# Side-chain replacements in a minibinder against Helmi_18680

The target is the UPF0735 ACT domain-containing protein Helmi_18680 from Heliobacterium modesticaldum.

Target sequence: MNDGGKRFYLVDGDILPEAILKTALVNEMLAKGEVTKVSEAVEKVGLSRSAYYKYKDGVLPFREPGRSNIVSVSLLLEHHPGILSRVLNTVAAMEGNILTINQSVPEKGLAPVAFVLDRSRMSVDLPRLLAELRQLTGVRSAQLVGSEEE

Starting sequence of the 90-residue minibinder: MSVLELYKKFLENPTEENFNELGYPLGITKTPPDDEEIEKIAEYAAKKIKAKAAVHVEKGGQPFVAFFMPDGQIKYYSKEGLKKLYDKLQ

This is the structural model for those sequences.
């Protein structure tokens, strides 16, 4: 994606300067309605107004939707009873936690299946999980739902 | 009899026998509810999402609640997934 101007980084909060951390706190307090004035918020955390306005638009919460631990995976499976069980076992072996499975009543040929996964404790990243699923006999495709598909 | 015909037969008359016939090709078996809380949440959720039936099952060695939808979709929720659904529906 070409942005032409600003560059953002994901950074461990433990190494951030105090002023940046306090800026994030002020943004959160205002968003939650815990305070209504910037002057009140910056006083509570011990941050100057000038520092707040300098940083306020450059500090964003980590919890962007595309970084959620809850992801959806879409599969196209051959119609055999053991294939979905093998998928479930593979995800479990990687410590993925399946929250939901959605499938159509199986008919001839192929059956689409979607599951919702909590990946917070997974031992591998999502690309590795998808690669493993694609290698299972009877799995014709596996992809994230809502991913950029270019 | 096709799986779709077994599905329709189960929805029309949800006996244990009709469930078992449908369950074999789906790879599921009926189980007791995990606890009373999960049983109540499943009942509430089934009404809210307009499921024709809700059955506590085991699939791939893991417990789920299976919601059988009128359009032929089957939705399986783990205990954690069901609690999240419940919170969303309130």

All structures and changes in binding described here are computed predictions, not measurements.

## Design 1: F64Y

F64Y adds a hydroxyl to a ring on the binder's second strand, and the predicted effect is probably negative. Either ring rests against target I101. A polar group may be unwelcome beside this hydrophobic residue, but the contacts give no clear explanation, and new ones even appear elsewhere. The starting sequence remains the baseline, the best design so far.

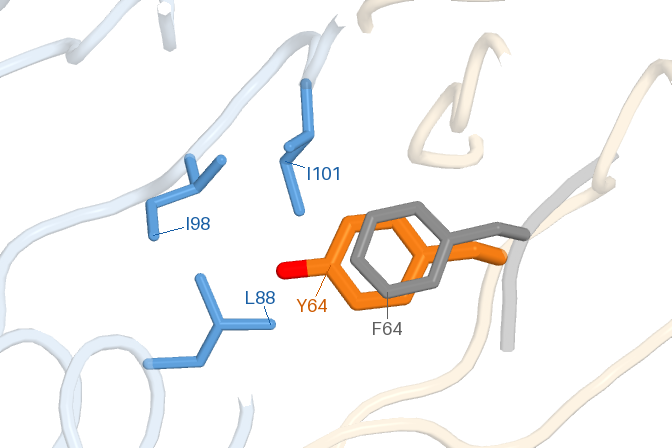
F64Y, with the old side chain in gray, the new one in orange, and target L88, I98 and I101 in blue. These views use one predicted model apiece and draw its polar contacts as dashes; some don't hold up in repeat predictions, and the text doesn't count them.

## Design 2: A53P, Q73T and S78N

With A53P in the first strand, Q73T in the third and S78N in the following loop, the modelled interface deteriorates. Position 53 has no steady target contact before or after, although proline generally suits strands poorly. T73 loses glutamine's hydrogen bond and packing with target S104, while N78 gains hydrogen bonds to target N97 and the I98 backbone. The binder shifts, and its L4 and Y7 leave target V105. No single replacement can be blamed, and none is kept.

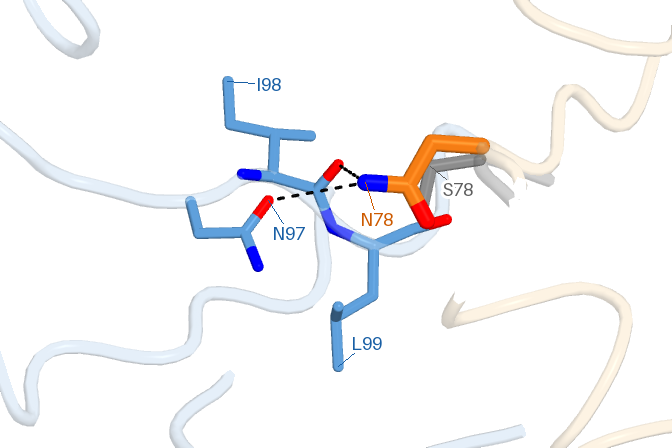
S78N beside target N97, I98 and L99.

## Design 3: I74M

I74M places methionine in the third strand, and the modelled interface improves. Position 74 keeps its backbone hydrogen bond with target Q103 and its packing against V105. The longer, more flexible side chain also lies against Q103, which may outweigh the loss of binder Y76's contacts with that residue. M74 enters the baseline.

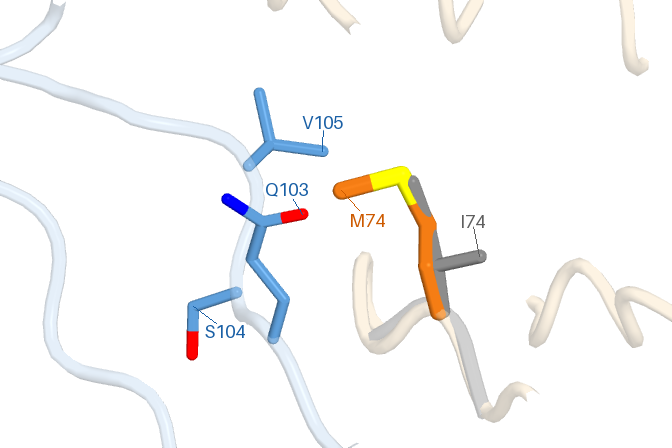
I74M with target Q103, S104 and V105.

## Design 4: Y76A

Y76A removes a ring from the third strand, and the predicted effect is strongly negative. Alanine preserves the backbone hydrogen bond with target I101 but no longer packs against it. Along the same strand, binder Q73 loses its hold on target S104, and binder M74 stops packing against target Q103. Backbone pairing apparently needs the support of a large side chain here. Y76 stays.

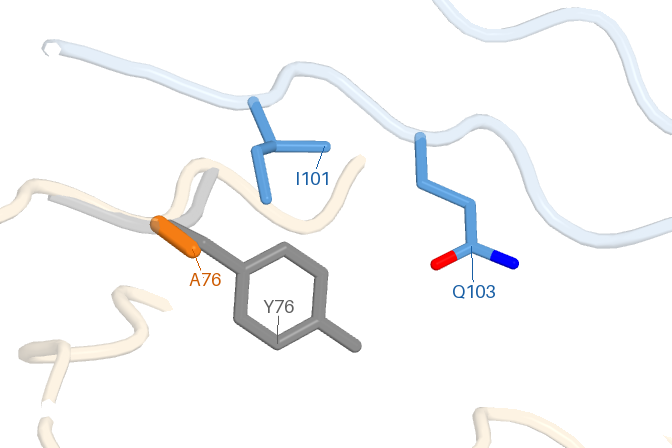
Y76A opposite target I101 and Q103.

## Design 5: K84V

K84V, in the binder's fourth helix, leaves the modelled interface about the same. The long hydrocarbon stem of lysine can reach target L99, whereas the shorter valine finds no lasting partner. This contact seems dispensable, perhaps because binder S78 and E80 also cover L99. The baseline keeps K84.

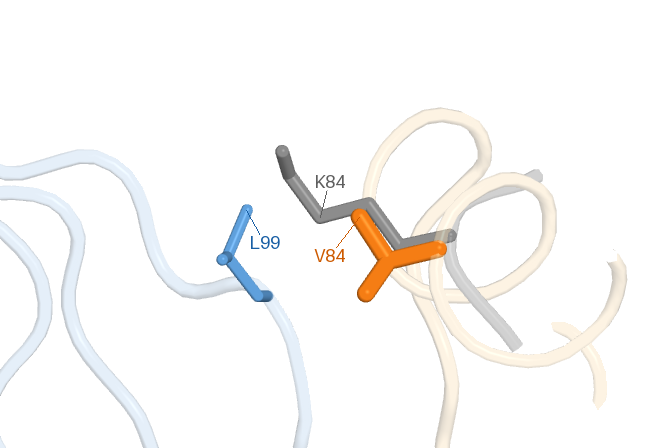
K84V and target L99.

## Design 6: L4F, F67Q and M74I

L4F in the first helix, F67Q in the second strand and the reversion M74I together make the modelled interface deteriorate sharply. Target V105 loses its packing with binder positions 3, 4, 7 and 74, so a whole hydrophobic cluster comes apart. Position 67 has no steady target contact in either form, and any effect there may act through the binder's own fold. The individual contributions cannot be separated, and all three replacements are discarded.

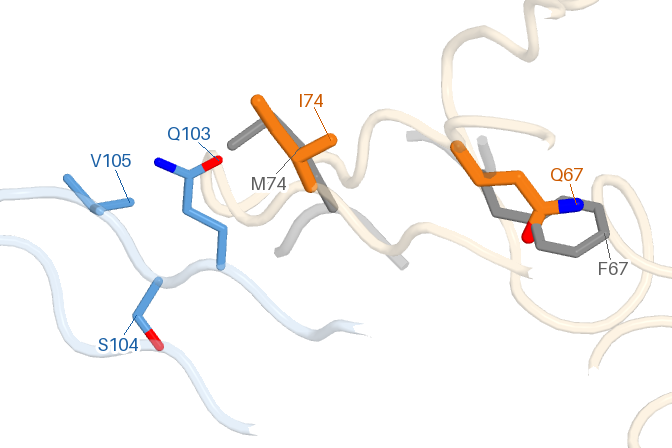
M74I and F67Q, shown with target Q103, S104 and V105.

## Design 7: Y77L

The predicted effect of Y77L, in the third strand, is slightly negative. Leucine sits against target T100 as tyrosine does. Nearby, binder Q73 loses its hydrogen bond to target S104, while binder K75 gains a hydrogen bond to target N102 and a salt bridge with E150. The broad ring may cover T100 a little better, and Y77 is retained.

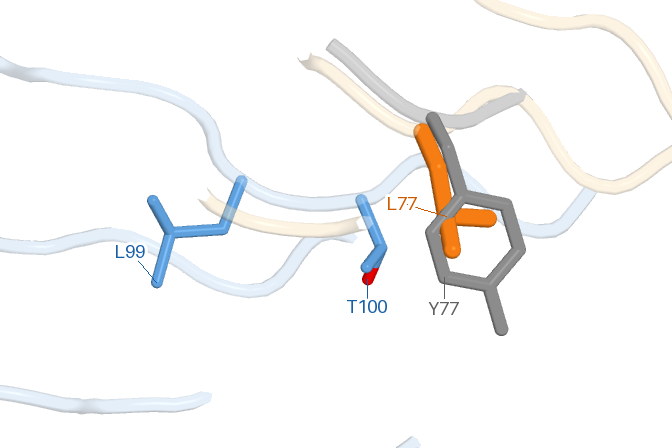
Y77L next to target L99 and T100.

## Design 8: S78N

When the loop replacement S78N is made alone, the modelled interface improves slightly. In the current baseline, serine hydrogen-bonds to the backbone of target I98 and L99. Asparagine keeps the I98 bond, along with the main-chain pairing and packing at L99, and its longer amide side chain reaches target N97. That reach plausibly explains the gain, and suggests that S78N alone does not account for the setback in design 2. N78 joins M74 in the baseline.

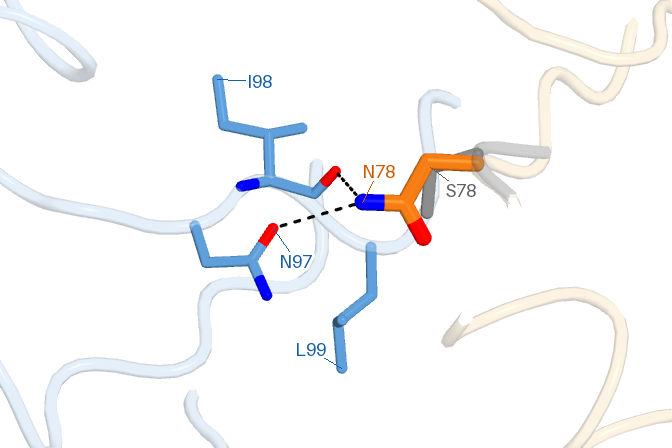
S78N alongside target N97, I98 and L99.

## Design 9: V3W, Q73T and E80S

V3W in the first helix, Q73T in the third strand and E80S in the fourth helix have a negative predicted effect. Tryptophan keeps valine's contacts with target V105 and P106, but V105 loses its packing with binder L4 and Y7 and its backbone bond with binder G72. The bulky ring may crowd these neighbours away. However, the shorter T73 and S80 also give up hydrogen bonds, to target S104 and N97 respectively, so the cause is unresolved. The baseline stands.

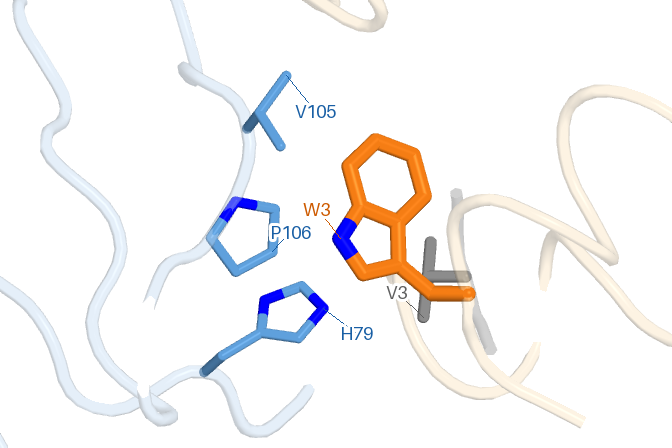
V3W with target H79, V105 and P106.

## Design 10: P25A

For P25A, in the second helix, the predicted effect is roughly neutral. Proline only grazes target P81, while alanine makes a backbone hydrogen bond to target H79. Binder V3 also meets H79, and the backbone of binder G60 bonds to target S85. These additions bring no evident advantage, so the baseline is unchanged.

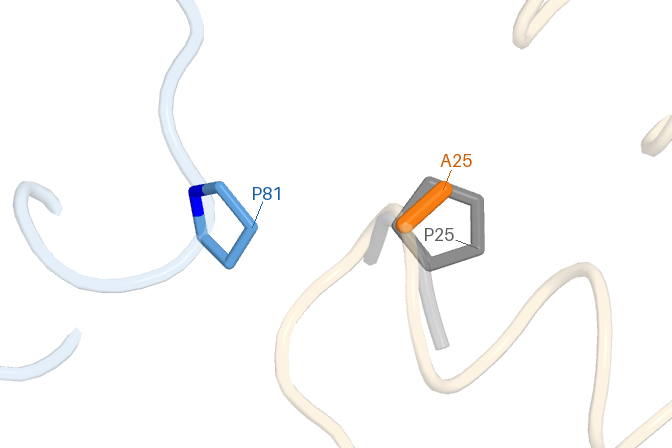
P25A near target P81.

## Design 11: Y76K

Y76K puts a charged side chain in the third strand, and the modelled interface deteriorates severely. Tyrosine pairs with and packs against target I101; with lysine, the binder cannot be placed reliably, so no new contacts can be assigned. Together with Y76A, this suggests that I101 needs a broad, largely nonpolar partner, which neither a methyl group nor a flexible charged chain provides. Y76 is kept.

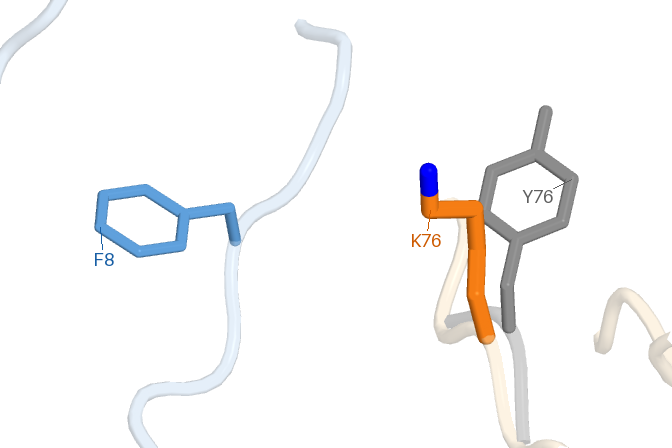
Y76K and target F8, with the old binder laid onto the new pose.

## Design 12: Y7F

Y7F removes a hydroxyl from the first helix, and the modelled interface is essentially unchanged. Both rings lie against target V105, so the aromatic surface appears sufficient for this contact. Elsewhere, binder E80 loses both its packing on target L99 and its closeness to the like-charged D118, changes that may offset each other. The baseline retains Y7.

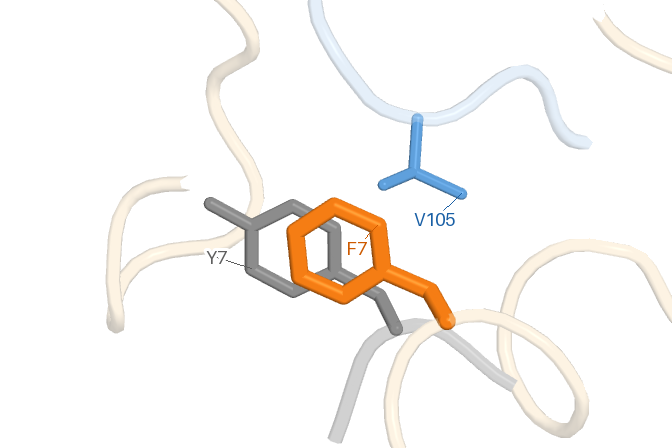
Y7F against target V105.

## Design 13: P25A, K59L and M74I

Combining P25A, the first-strand replacement K59L and the reversion M74I gives a positive predicted effect. A25 merely brushes target H79. L59 contacts target L84 and L88 as lysine does, but brings no charge to this hydrophobic helix surface. I74 gives up methionine's packing on target Q103, and binder Y76 recovers its packing and hydrogen bond there.

Since P25A alone is neutral and methionine is preferred in design 3, K59L is a plausible contributor, but it is never tested alone and the gain belongs to the combination. All three replacements enter the baseline.

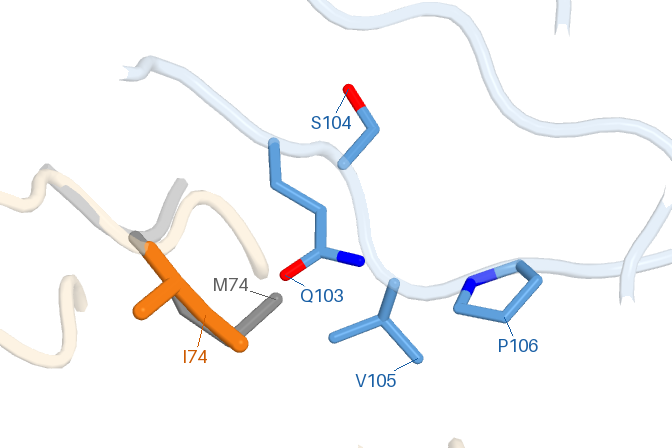
M74I with target Q103, S104, V105 and P106.

## Design 14: L4V, G60Y and Q73H

With L4V in the first helix, G60Y in a loop and Q73H in the third strand, the modelled interface deteriorates. V4 still contacts target V105 and E107, and H73 bonds to and packs against target S104, which glutamine only skims in this baseline. Y60 trades glycine's backbone hydrogen bond to target S85 for packing on L84 and S85, while binder F64 loses contact with target L88. The loop may need glycine's flexibility, although this design does not isolate that effect. None of the three is adopted.

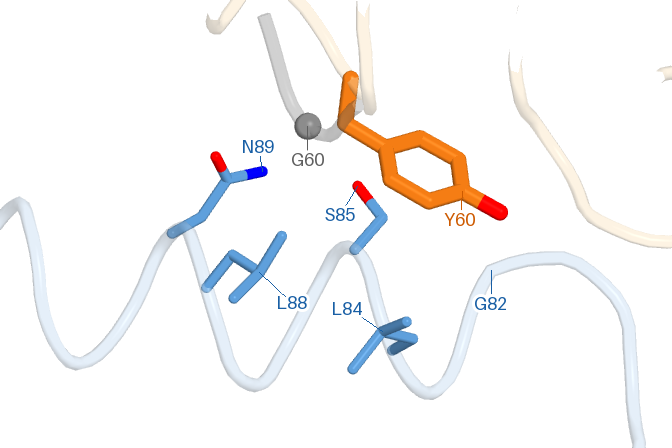
G60Y beside target L84, S85, L88 and N89.

## Design 15: N78I

N78I makes the loop after the third strand more hydrophobic, and the predicted effect is negative. Isoleucine preserves the backbone pairing and packing with target L99, but cannot make asparagine's hydrogen bonds to target N97 and I98. Binder E80 also lets go of N97 and L99. The results for serine, asparagine and isoleucine all fit a site that rewards side-chain hydrogen bonding. N78 remains.

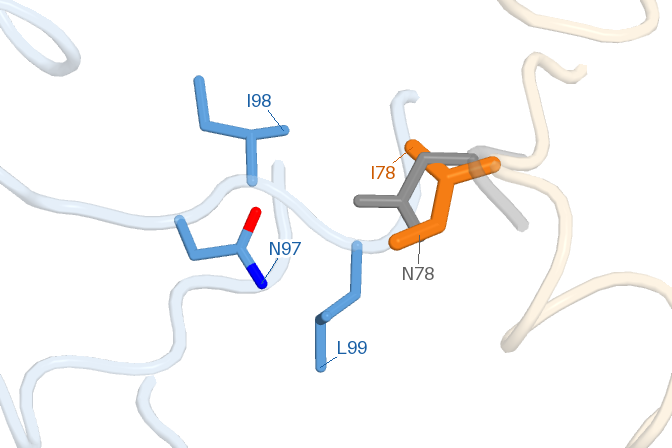
N78I with target N97, I98 and L99.

## Design 16: G81L

G81L adds a side chain to the fourth helix, and the modelled interface deteriorates greatly. Glycine makes only glancing contact with target L99. With leucine the binder shifts: L81 meets target Y9, binder A45 and K48 meet target I15, and binder N78 loses its bonds to target N97 and I98. The likely reason is that the original arrangement has no room for leucine. G81 stays.

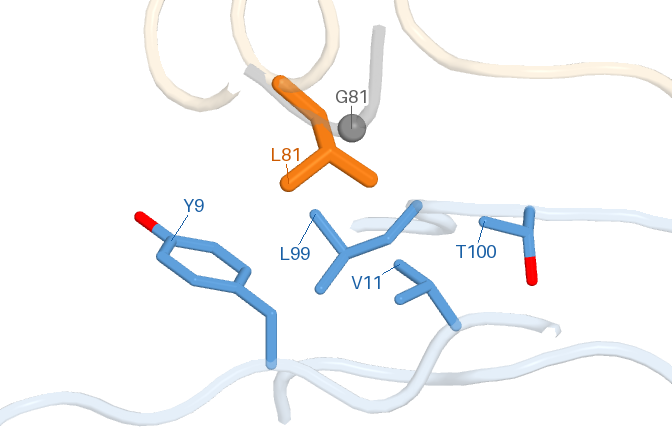
G81L with target Y9, V11, L99 and T100, the old binder being laid onto the new pose.

## P25A, K59L and S78N together

Design 13 is the best overall, with a confidently modelled interface that improves greatly on the start. It carries P25A, K59L and S78N, with position 74 back at its original isoleucine.

Final sequence: MSVLELYKKFLENPTEENFNELGYALGITKTPPDDEEIEKIAEYAAKKIKAKAAVHVELGGQPFVAFFMPDGQIKYYNKEGLKKLYDKLQ

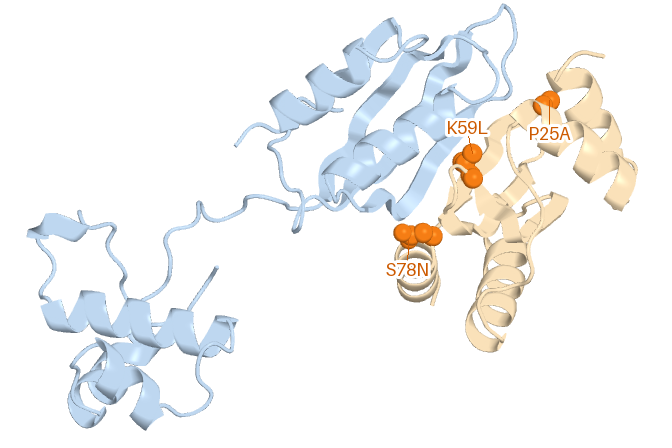
The whole final complex, with the target in pale blue, the binder in pale orange, and the side chains from P25A, K59L and S78N as orange spheres.

## What this target wants from a binder

The predictions favor an extended segment that pairs with the target's backbone, here through binder G72, I74, Y76 and N78 opposite target V105, Q103, I101 and L99. Position 76 calls for a large ring over target I101, and position 78 for a polar side chain that reaches target N97 and the I98 backbone. Position 74 accepts isoleucine or methionine depending on context, and tyrosine at 77 is slightly preferred to leucine over target T100.

Around this segment, the predictions favor hydrophobic cover: binder V3, L4 and an aromatic residue at 7 around target V105, with binder L59 and F64 on the patch formed by target L84, L88 and I101.

They disfavor alanine or lysine at binder position 76, a nonpolar side chain at 78 and bulk at 81. Larger residues at 3, 4 and 60 also warrant caution, although that evidence comes only from combined replacements.